# A nanobody at a helix, a loop and a strand

An asparagine sits near the end of a surface helix, just before the chain turns through an acidic loop and runs into a strand. It marks the middle of this binding site on bacterial 2-amino-4-hydroxy-6-hydroxymethyldihydropteridine pyrophosphokinase, an enzyme of folate synthesis. All the structures and binding effects described here are computed, and none has been measured.

The target sequence: MVKCYIGVGSNIGDRQKNIFSAVGLINSIDDIDIKQCSRIYETKSCGYENQRDFFNGVMEIETSLSPEKLLSELKKIEKKMGRKKCVRWGPRVIDLDILFYGMKIIGGKQDLRIPHNELQNREFVLKPLVEIAPEFKHPVLKKTIKQIYGVLK

The starting binder, a 123-residue nanobody: EVQLVESGGGLVQPGGSLRLSCAASGFTFNGFDKIGWVRRAPGKGEELVARIELFFGITYYADSVKGRFTISADISKNTAYLQMNSLRVEDTAVYYCARRARRRSSSRGLGIWGQGTLVTVSS

Backbone model:
């Protein structure tokens, strides 16, 4: 079993319900064991008058799935939640990202970049992550999440 | 010490009922737990007969017990239950409680397994 951190976000519809639904769908996957979740944080979207604020959180999981299969399962959940039966394609209601897969570094394949690209610059990822994993060491930066978050502030 | 303690097994006639209990000791169930009952009959492998996922309360039952067995949990009592009705001779097995029970037989969960409780169904 490998310890992983998954980012979750929503900015459309009932954002809290969307995040809780995604957490439950992930928990229902046989090879995934959720260890803890951060609180949900509200963050401003990029843009001027924005209004579509994101709700964001992070999950700590353990899994026997490979990075590729974990990504595939997360993408299935995004697709399942992002469609409305009675309308054309709508925007996605949930975003799920692999932030870390143990200490692995994966950079060669499209859509599968681990650690997640740019996470060190994103408060909406670091704030929930520091809540649940302050001492986790970033395998590339060689700093704990707490240290990375402290530099951003 | 972290453990699961099963109780409620025994000898019962076909058509009878039993209620199994699974109490957690040394830890508490949480909203992400997937608690299940696995049975092992003589000469057979392990079978996941029921599971409850506590986040949504979603249940799973093996086809062999569907309609006869009901799994439940009371988080406030730190206990899970298996109500077994209309018991048959083929339900004879040692029943184990598991914290992270998996539905697929090809892999074991990383769950905590208790000592088991014997259920014997015979006339």
């Amino acid at each position: 079993m490998v310890k992983c951190y998954i980012g979750v976000g929503s900015n459309i519809g009932d954002r809290q319900k969307n995040i809780f639904s995604a957490v439950g769908l992930i928990n229902s996957i046989d090879d995934i064991d959720i260890k803890q979740c951060s609180r949900i944080y509200e963050t401003k979207s990029c843009g001027y008058e924005n209004q579509r604020d994101f709700f964001n959180g992070v999950m700590e999981i353990e899994t026997s799935l490979s990075p590729e299969k974990l990504l595939s399962e997360l993408k299935k959940i995004e697709k399942k939640m992002g469609r409305k039966k009675c309308v054309r394609w709508g925007p996605r209601v949930i975003d799920l990202d692999i932030l870390f897969y143990g200490m692995k570094i994966i950079g060669g394949k499209q859509d599968l970049r681990i650690p997640h690209n740019e996470l060190q610059n994103r408060e909406f990822v670091l704030k929930p992550l520091v809540e649940i994993a302050p001492e986790f060491k970033h395998p590339v930066l060689k700093k704990t999440i707490k240290q990375i978050y402290g530099v951003l502030k | 010490e972290v453990q699961l303690v099963e109780s409620g097994g025994g000898l019962v006639q076909p058509g009878g009922s039993l209620r199994l209990s699974c109490a957690a000791s040394g830890f508490t169930f949480n909203g992400f737990d997937k608690i299940g009952w696995v049975r092992r009959a003589p000469g057979k492998g392990e079978e996941l007969v029921a599971r409850i996922e506590l986040f949504f309360g979603i249940t799973y039952y093996a086809d062999s017990v569907k309609g006869r067995f009901t799994i439940s949990a009371d988080i406030s009592k730190n206990t899970a239950y298996l109500q077994m009705n209309s018991l048959r001779v083929e339900d004879t097995a040692v029943y184990y409680c598991a914290r992270r029970a998996r539905r697929r037989s090809s892999s074991r969960g990383l769950g905590i397994w208790g000592q088991g409780t014997l259920v014997t169904v015979s006339s």

Numbering runs sequentially along each chain, without an antibody scheme. The asparagine is the target's N27, which meets F32 and K34 from the nanobody's first binding loop, CDR1. CDR2 lays F55 and F56 against the helix, while CDR3 brings arginines to the target's D30, D31 and D33. Each step makes substitutions in the incumbent, the best design so far.

## Around the asparagine and the acidic loop

Step 1 combines F32T, F55M, F56H and R102W, and is predicted to leave a poorer binder than the starting design. The phenylalanines cover the target's helix and strand, and R102 forms a salt bridge with target D31. The variant cannot be placed reliably on the target, so lost packing and lost charge are both plausible causes.

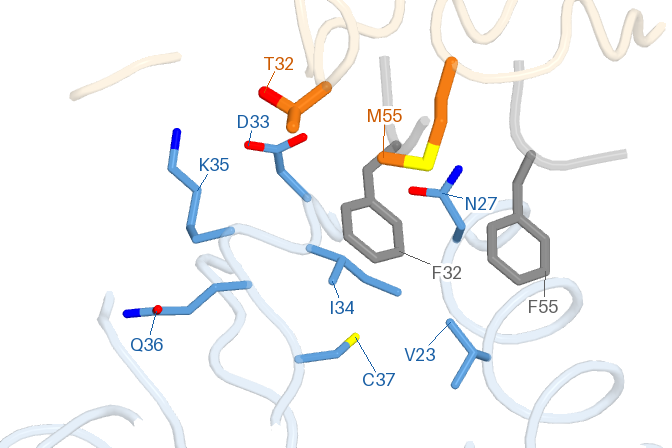
F32T and F55M near target V23, N27, I34 and C37, with old side chains in gray, new ones in orange and target residues in blue. In every panel, a dashed line is a polar contact in that particular model; the text follows the consensus of the predictions, so the two can differ.

Step 2 tries R102Q alone, which is modelled as harmful to binding. The arginine rests against target D30 and pairs with D31, whereas the glutamine variant has no dependable pose. Glutamine is polar but neutral, which suggests that positive charge matters beside this acidic loop.

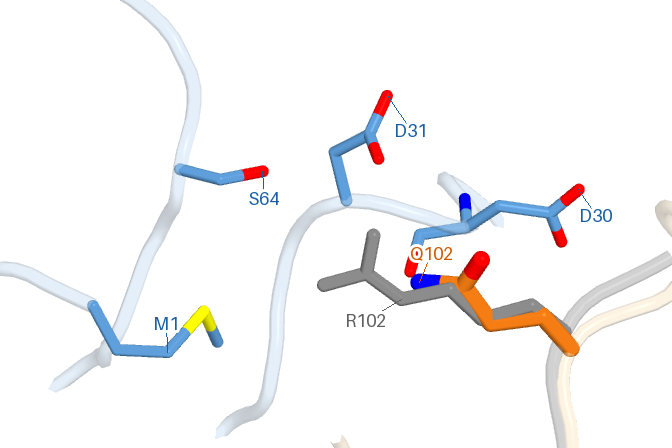
R102Q beside target D30 and D31.

In step 3, F32G, predicted binding deteriorates. F32 packs against target N27, I34 and C37, and its backbone hydrogen-bonds to N27. The variant's placement is uncertain, but glycine removes the ring and makes the loop more flexible, either of which could explain the loss.

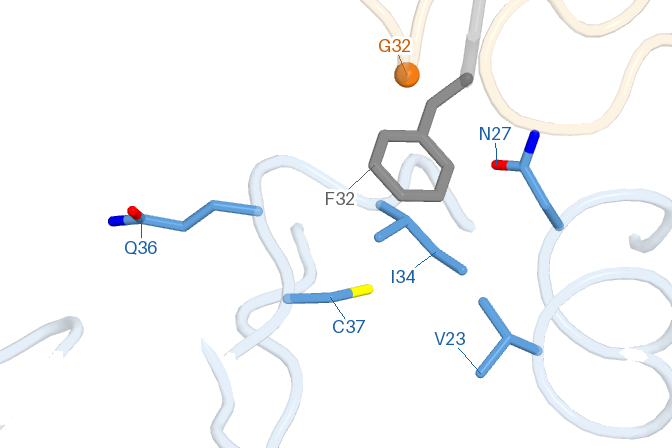
F32G among target N27, I34 and C37.

Step 4, K34Q, is expected to give a weaker binder than the incumbent. The lysine hydrogen-bonds to the backbone of target N27, I29 and I32, where the helix ends. Exposed carbonyl oxygens suit a charged amino group, and neutral glutamine is probably a poor stand-in, although no trustworthy pose shows where it goes.

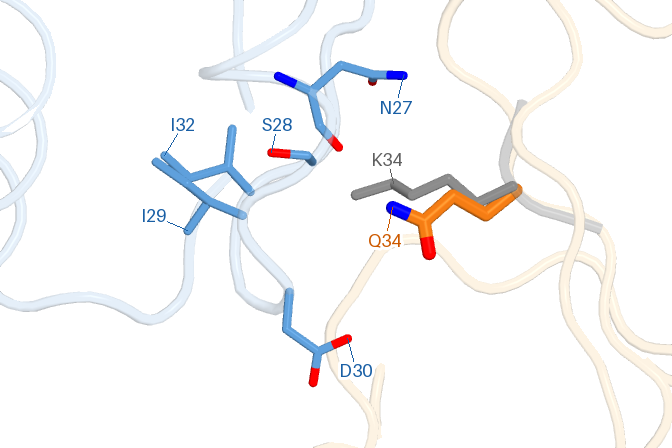
K34Q laid onto the incumbent's pose, beside target N27, I29 and I32.

## CDR2 and its neighbouring loops

Step 5 brings E53Y, F55L, R103N and R104H, together predicted to harm binding. In the incumbent, E53 hydrogen-bonds to target N27, F55 covers the helix, R103 and R104 hold target D30 through their backbones, and R104 pairs with D31. With no settled pose for the variant, the blame cannot be divided.

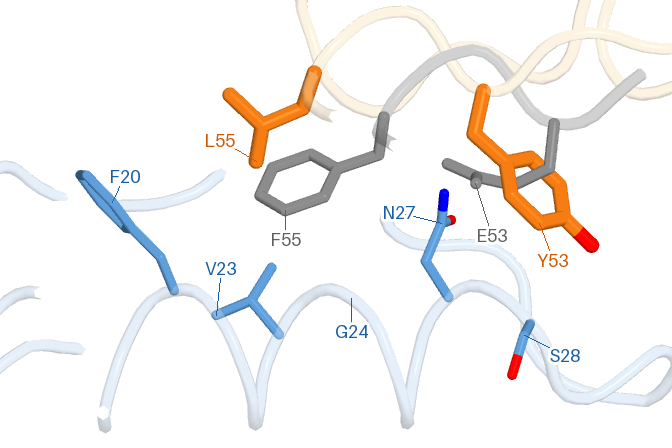
E53Y and F55L facing target F20, V23, G24 and N27.

After F32L and K34L in step 6, computed binding declines. Leucine keeps position 32 hydrophobic without the broad ring, and at position 34 it cannot make lysine's hydrogen bonds to the target backbone. The new contacts are uncertain, but hydrophobicity alone seems insufficient for this pair.

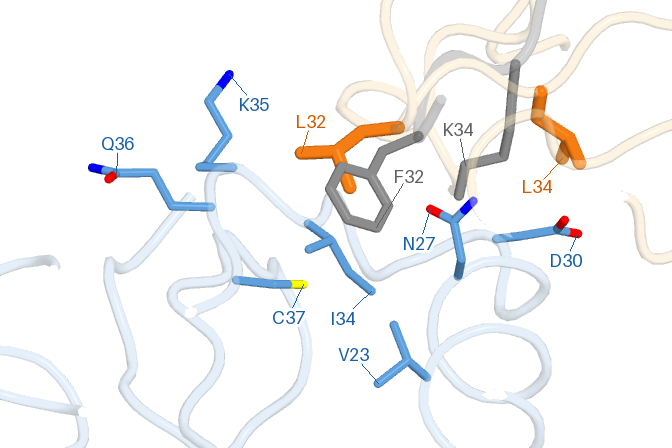
F32L and K34L around target N27, D30, I34 and C37.

Step 7 pairs R51H with F56K and yields a poorer predicted binder. Histidine is shorter than arginine and mostly neutral, so it is unlikely to keep R51's salt bridge to target D30. Lysine puts a charge where F56 lies against target G24. Either could hurt, and the model offers no firm placement.

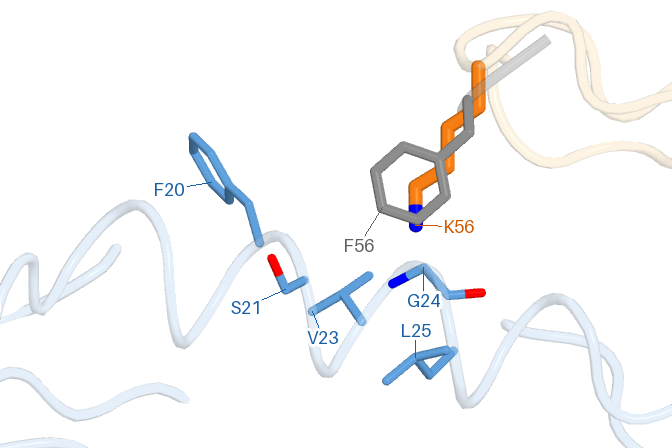
F56K laid onto the incumbent's pose, near target F20, S21 and G24.

Step 8, with F32I, F55V, R100Y and R104G, is detrimental to modelled binding. Smaller, branched side chains replace the rings on the target's helix and strand, and the arginines paired with target D33 and D31 disappear. No reliable complex emerges to separate these effects. The starting design remains the incumbent.

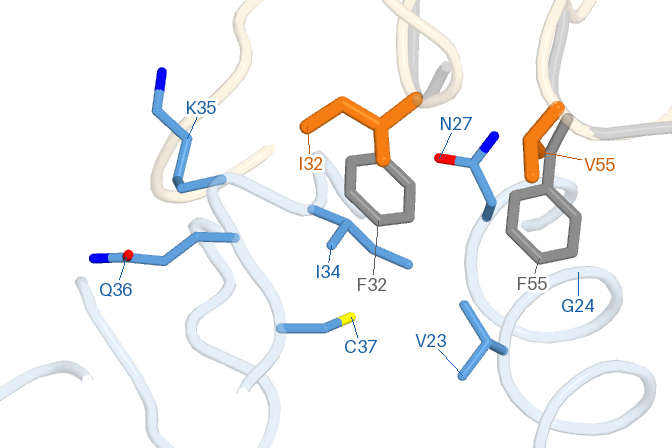
F32I and F55V laid onto the incumbent's pose, near target V23, G24, I34 and C37.

## CDR3 and the rim of the site

With R103L in step 9, predicted binding improves greatly. Leucine keeps the backbone hydrogen bond that arginine makes to target D30. Elsewhere, binder R51 loses its salt bridge to D30 and binder E53 its hydrogen bond to N27, so the contacts do not explain the gain. Perhaps removing a charge eases repulsion within an arginine-rich loop. R103L is carried forward.

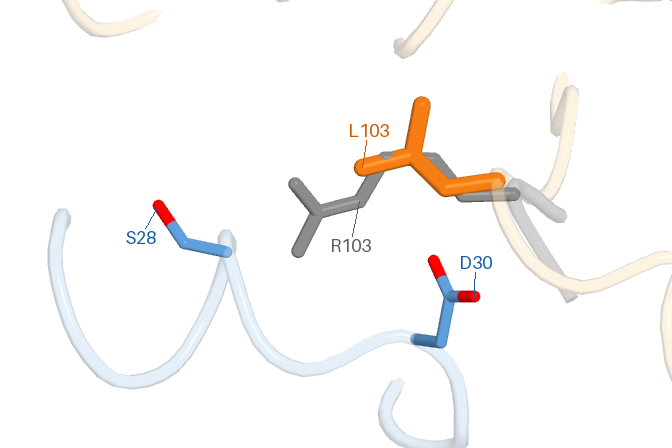
R103L beside target S28 and D30.

Step 10 adds A101F, L103P, R104N and S106D, and is predicted to leave a far poorer binder. A101 and S106 have no lasting target contacts, but L103 and R104 both hold target D30 by their backbones. Proline has no backbone NH to donate, and asparagine cannot replace R104's salt bridge to target D31. These are only suspects, since the variant has no clear pose.

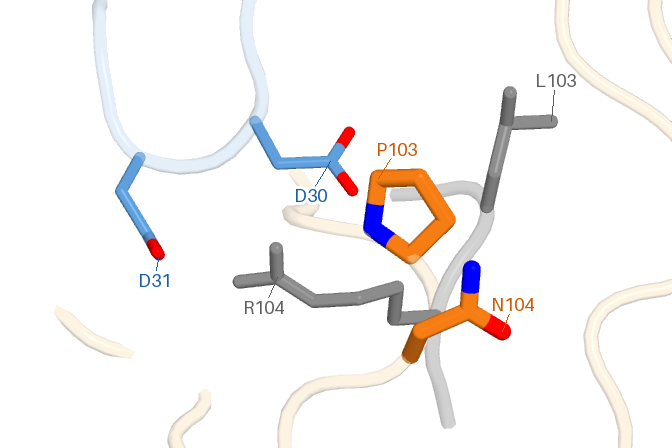
R104N and L103P at target D30 and D31.

In step 11, A101P with L110Y is unfavourable for computed binding. Neither original residue touches the target steadily in the incumbent. The proline does not either, while the tyrosine reaches target M1. Binder R51 and E53 recover their earlier bonds, but K34 loses its hydrogen bond to the backbone of target I32, and R102 loses its bond to the backbone of D30. Those losses may outweigh the gains.

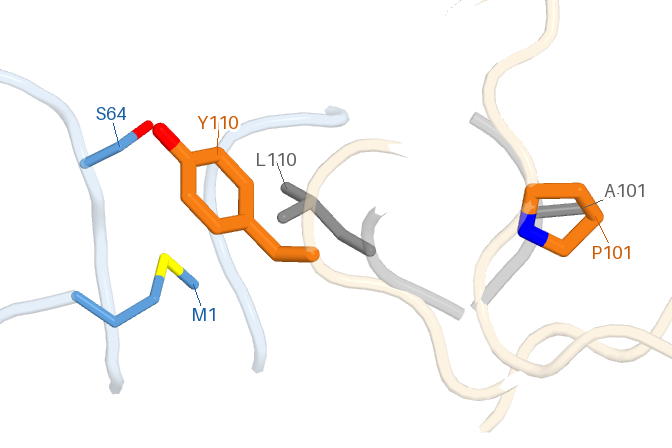
L110Y and A101P, with target M1 and S64.

After step 12, G31R with L110Y, modelled binding improves. Binder position 31 goes from grazing target N27 to grazing C37, and Y110 makes no steady contact. The benefit may be indirect: binder R51 regains its salt bridge to target D30 and bonds to the backbone of S28, although the phenylalanines give up some helix packing. Neither substitution can be credited alone, and both join the incumbent.

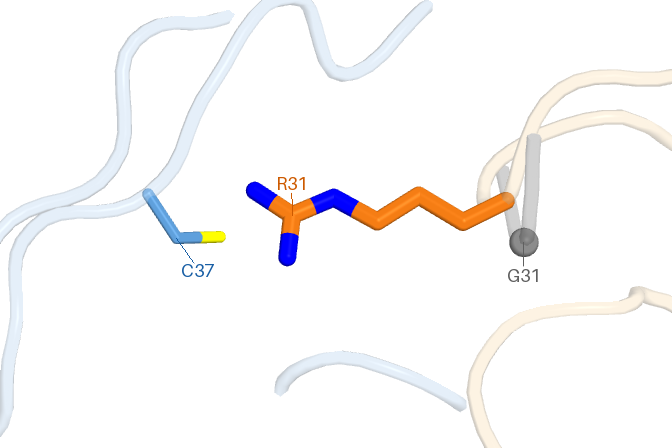
G31R next to target C37.

## The helix face and the strand's aspartate

Step 13 makes D33S and F56G in the nanobody, and is expected to leave a much weaker binder. The binder's D33 only brushes target N27, and serine has no steady contact. F56 now lies across target K17, F20 and S21, all of which glycine abandons. The pose shifts, with binder E53 moving its hydrogen bond from target N27 to S28. The missing ring is a likely contributor.

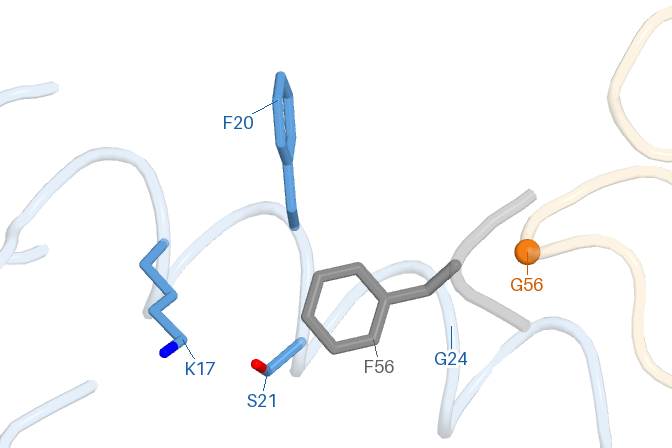
F56G over target K17, F20, S21 and G24.

Step 14, R100G with A101P, is predicted to be very harmful. Glycine gives up R100's salt bridge to target D33, along with its unfavourable closeness to target K35. Binder R99 takes over the bridge, and proline packs against target M1 and D33, where alanine only grazes D30. Meanwhile, binder K34 and R51 lose hydrogen bonds to the backbone of target I29 and S28 respectively, which may account for some of the cost.

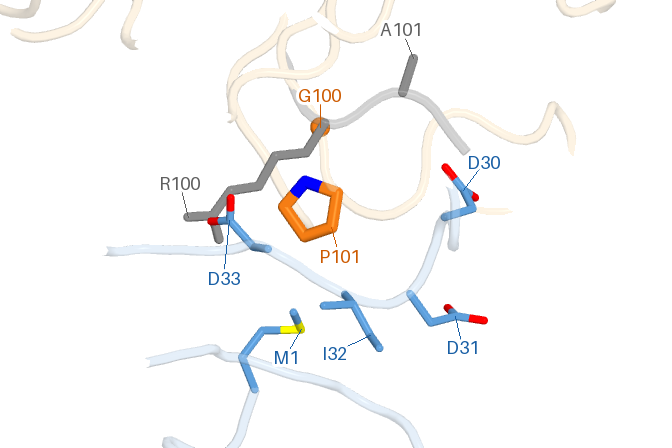
A101P and R100G near target M1, D30 and D33, with the old binder laid onto the new pose.

With F56L in step 15, computed binding remains comparable. Leucine touches target S21 and G24 in place of the ring's K17, F20 and S21. This suggests that hydrophobic bulk is enough here, aromatic or not. The incumbent keeps F56.

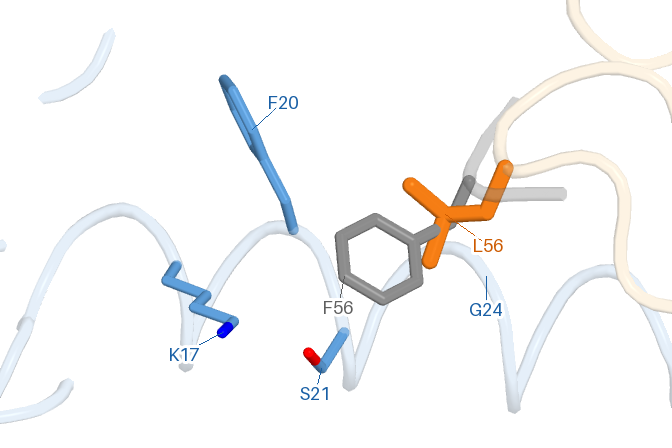
F56L against target K17, F20, S21 and G24.

Step 16 couples N30T with F56G and is predicted to make a poorer binder. Binder position 30 has no steady target contact before or after, while glycine again gives up the packing against target K17, F20 and S21. Two losses sharing F56G point toward the missing side chain, though neither isolates it.

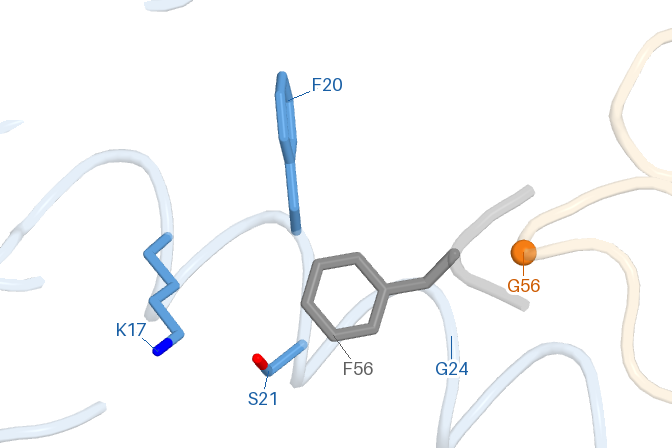
F56G facing target K17, F20, S21 and G24.

Step 17 combines the binder substitutions D33S, I58T, R100G and A101P, which together benefit predicted binding. As in step 14, P101 packs against target M1 and D33, and R100's salt bridge goes, but this time K34 keeps its hold on the target backbone. S33 drops a faint contact with target N27, and T58 gives up isoleucine's packing against G24 and L25. Binder F55 now reaches G24, and E53 switches from N27 to S28.

All four substitutions are carried forward. Three have appeared in designs with much worse predictions, so context evidently matters. I58T is the only newcomer, but it is never tried alone, and the contacts do not fully explain the reversal.

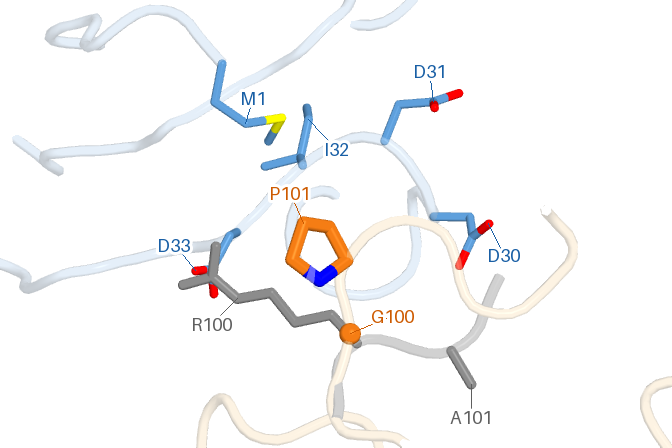
A101P and R100G beside target M1, D31 and D33, with the old binder laid onto the new pose.

## CDR1 at the end of the helix

After R31Y, F32W, K34F and F56N in step 18, modelled binding deteriorates sharply. R31 only skims target N27, but the other positions are well engaged. Tryptophan may crowd the space by target I34 and C37, phenylalanine cannot supply lysine's hydrogen bonds, and asparagine offers little to target F20 and G24. Without a credible pose, these remain inferences.

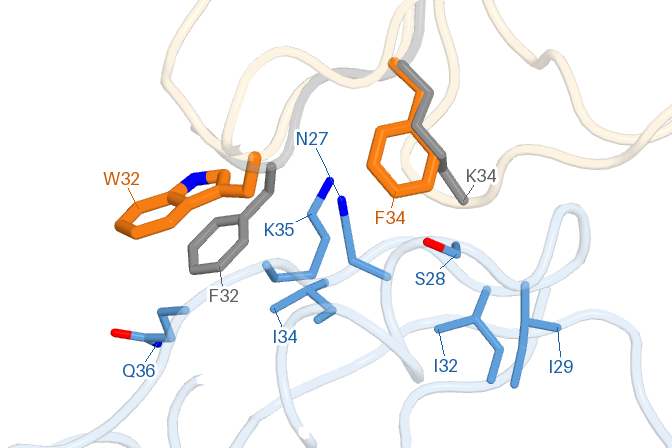
F32W and K34F laid onto the incumbent's pose, near target N27, I29, I32 and I34.

## What this target wants

The best design overall comes from step 17. It carries G31R, D33S, I58T, R100G, A101P, R103L and L110Y, has a confidently modelled interface, and is predicted to bind far better than the start.

Its sequence: EVQLVESGGGLVQPGGSLRLSCAASGFTFNRFSKIGWVRRAPGKGEELVARIELFFGTTYYADSVKGRFTISADISKNTAYLQMNSLRVEDTAVYYCARGPRLRSSSRGYGIWGQGTLVTVSS

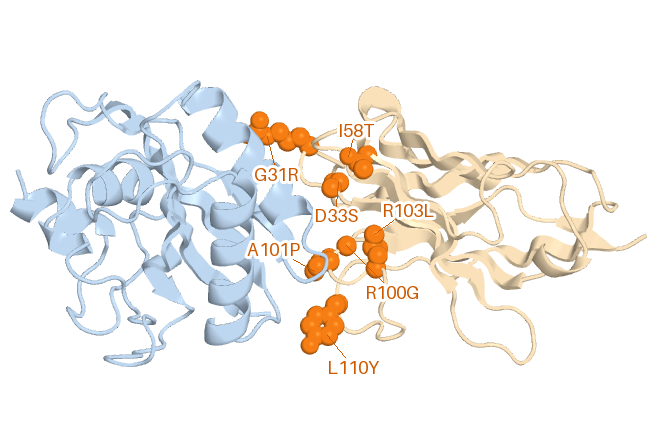
The whole final complex, with the target in pale blue, the binder in pale orange and side chains that differ from the start as orange spheres.

At the centre, the predictions favour phenylalanine at binder position 32, against target N27, I34 and C37, and lysine at 34, bonding to the backbone where the helix ends. Along the helix face of target F20, V23 and G24, they favour hydrophobic side chains at binder positions 55 and 56. Leucine serves about as well as phenylalanine at 56, while F55 is never changed on its own.

At target D30 and D31, the predictions favour backbone hydrogen bonds from binder positions 102 to 104, with arginines at 102 and 104 and leucine between them. That leucine is the only gain traced to a single substitution. Binder R99 pairing with target D33, and P101 and Y110 resting on target M1, complete the interface, though the proline and tyrosine accompany gains only in certain combinations.

The predictions argue against glycine at binder positions 32 and 56, and against neutralising K34 or R102. Less certainly, because other substitutions come with them, they also disfavour replacing R104 or putting proline at 103.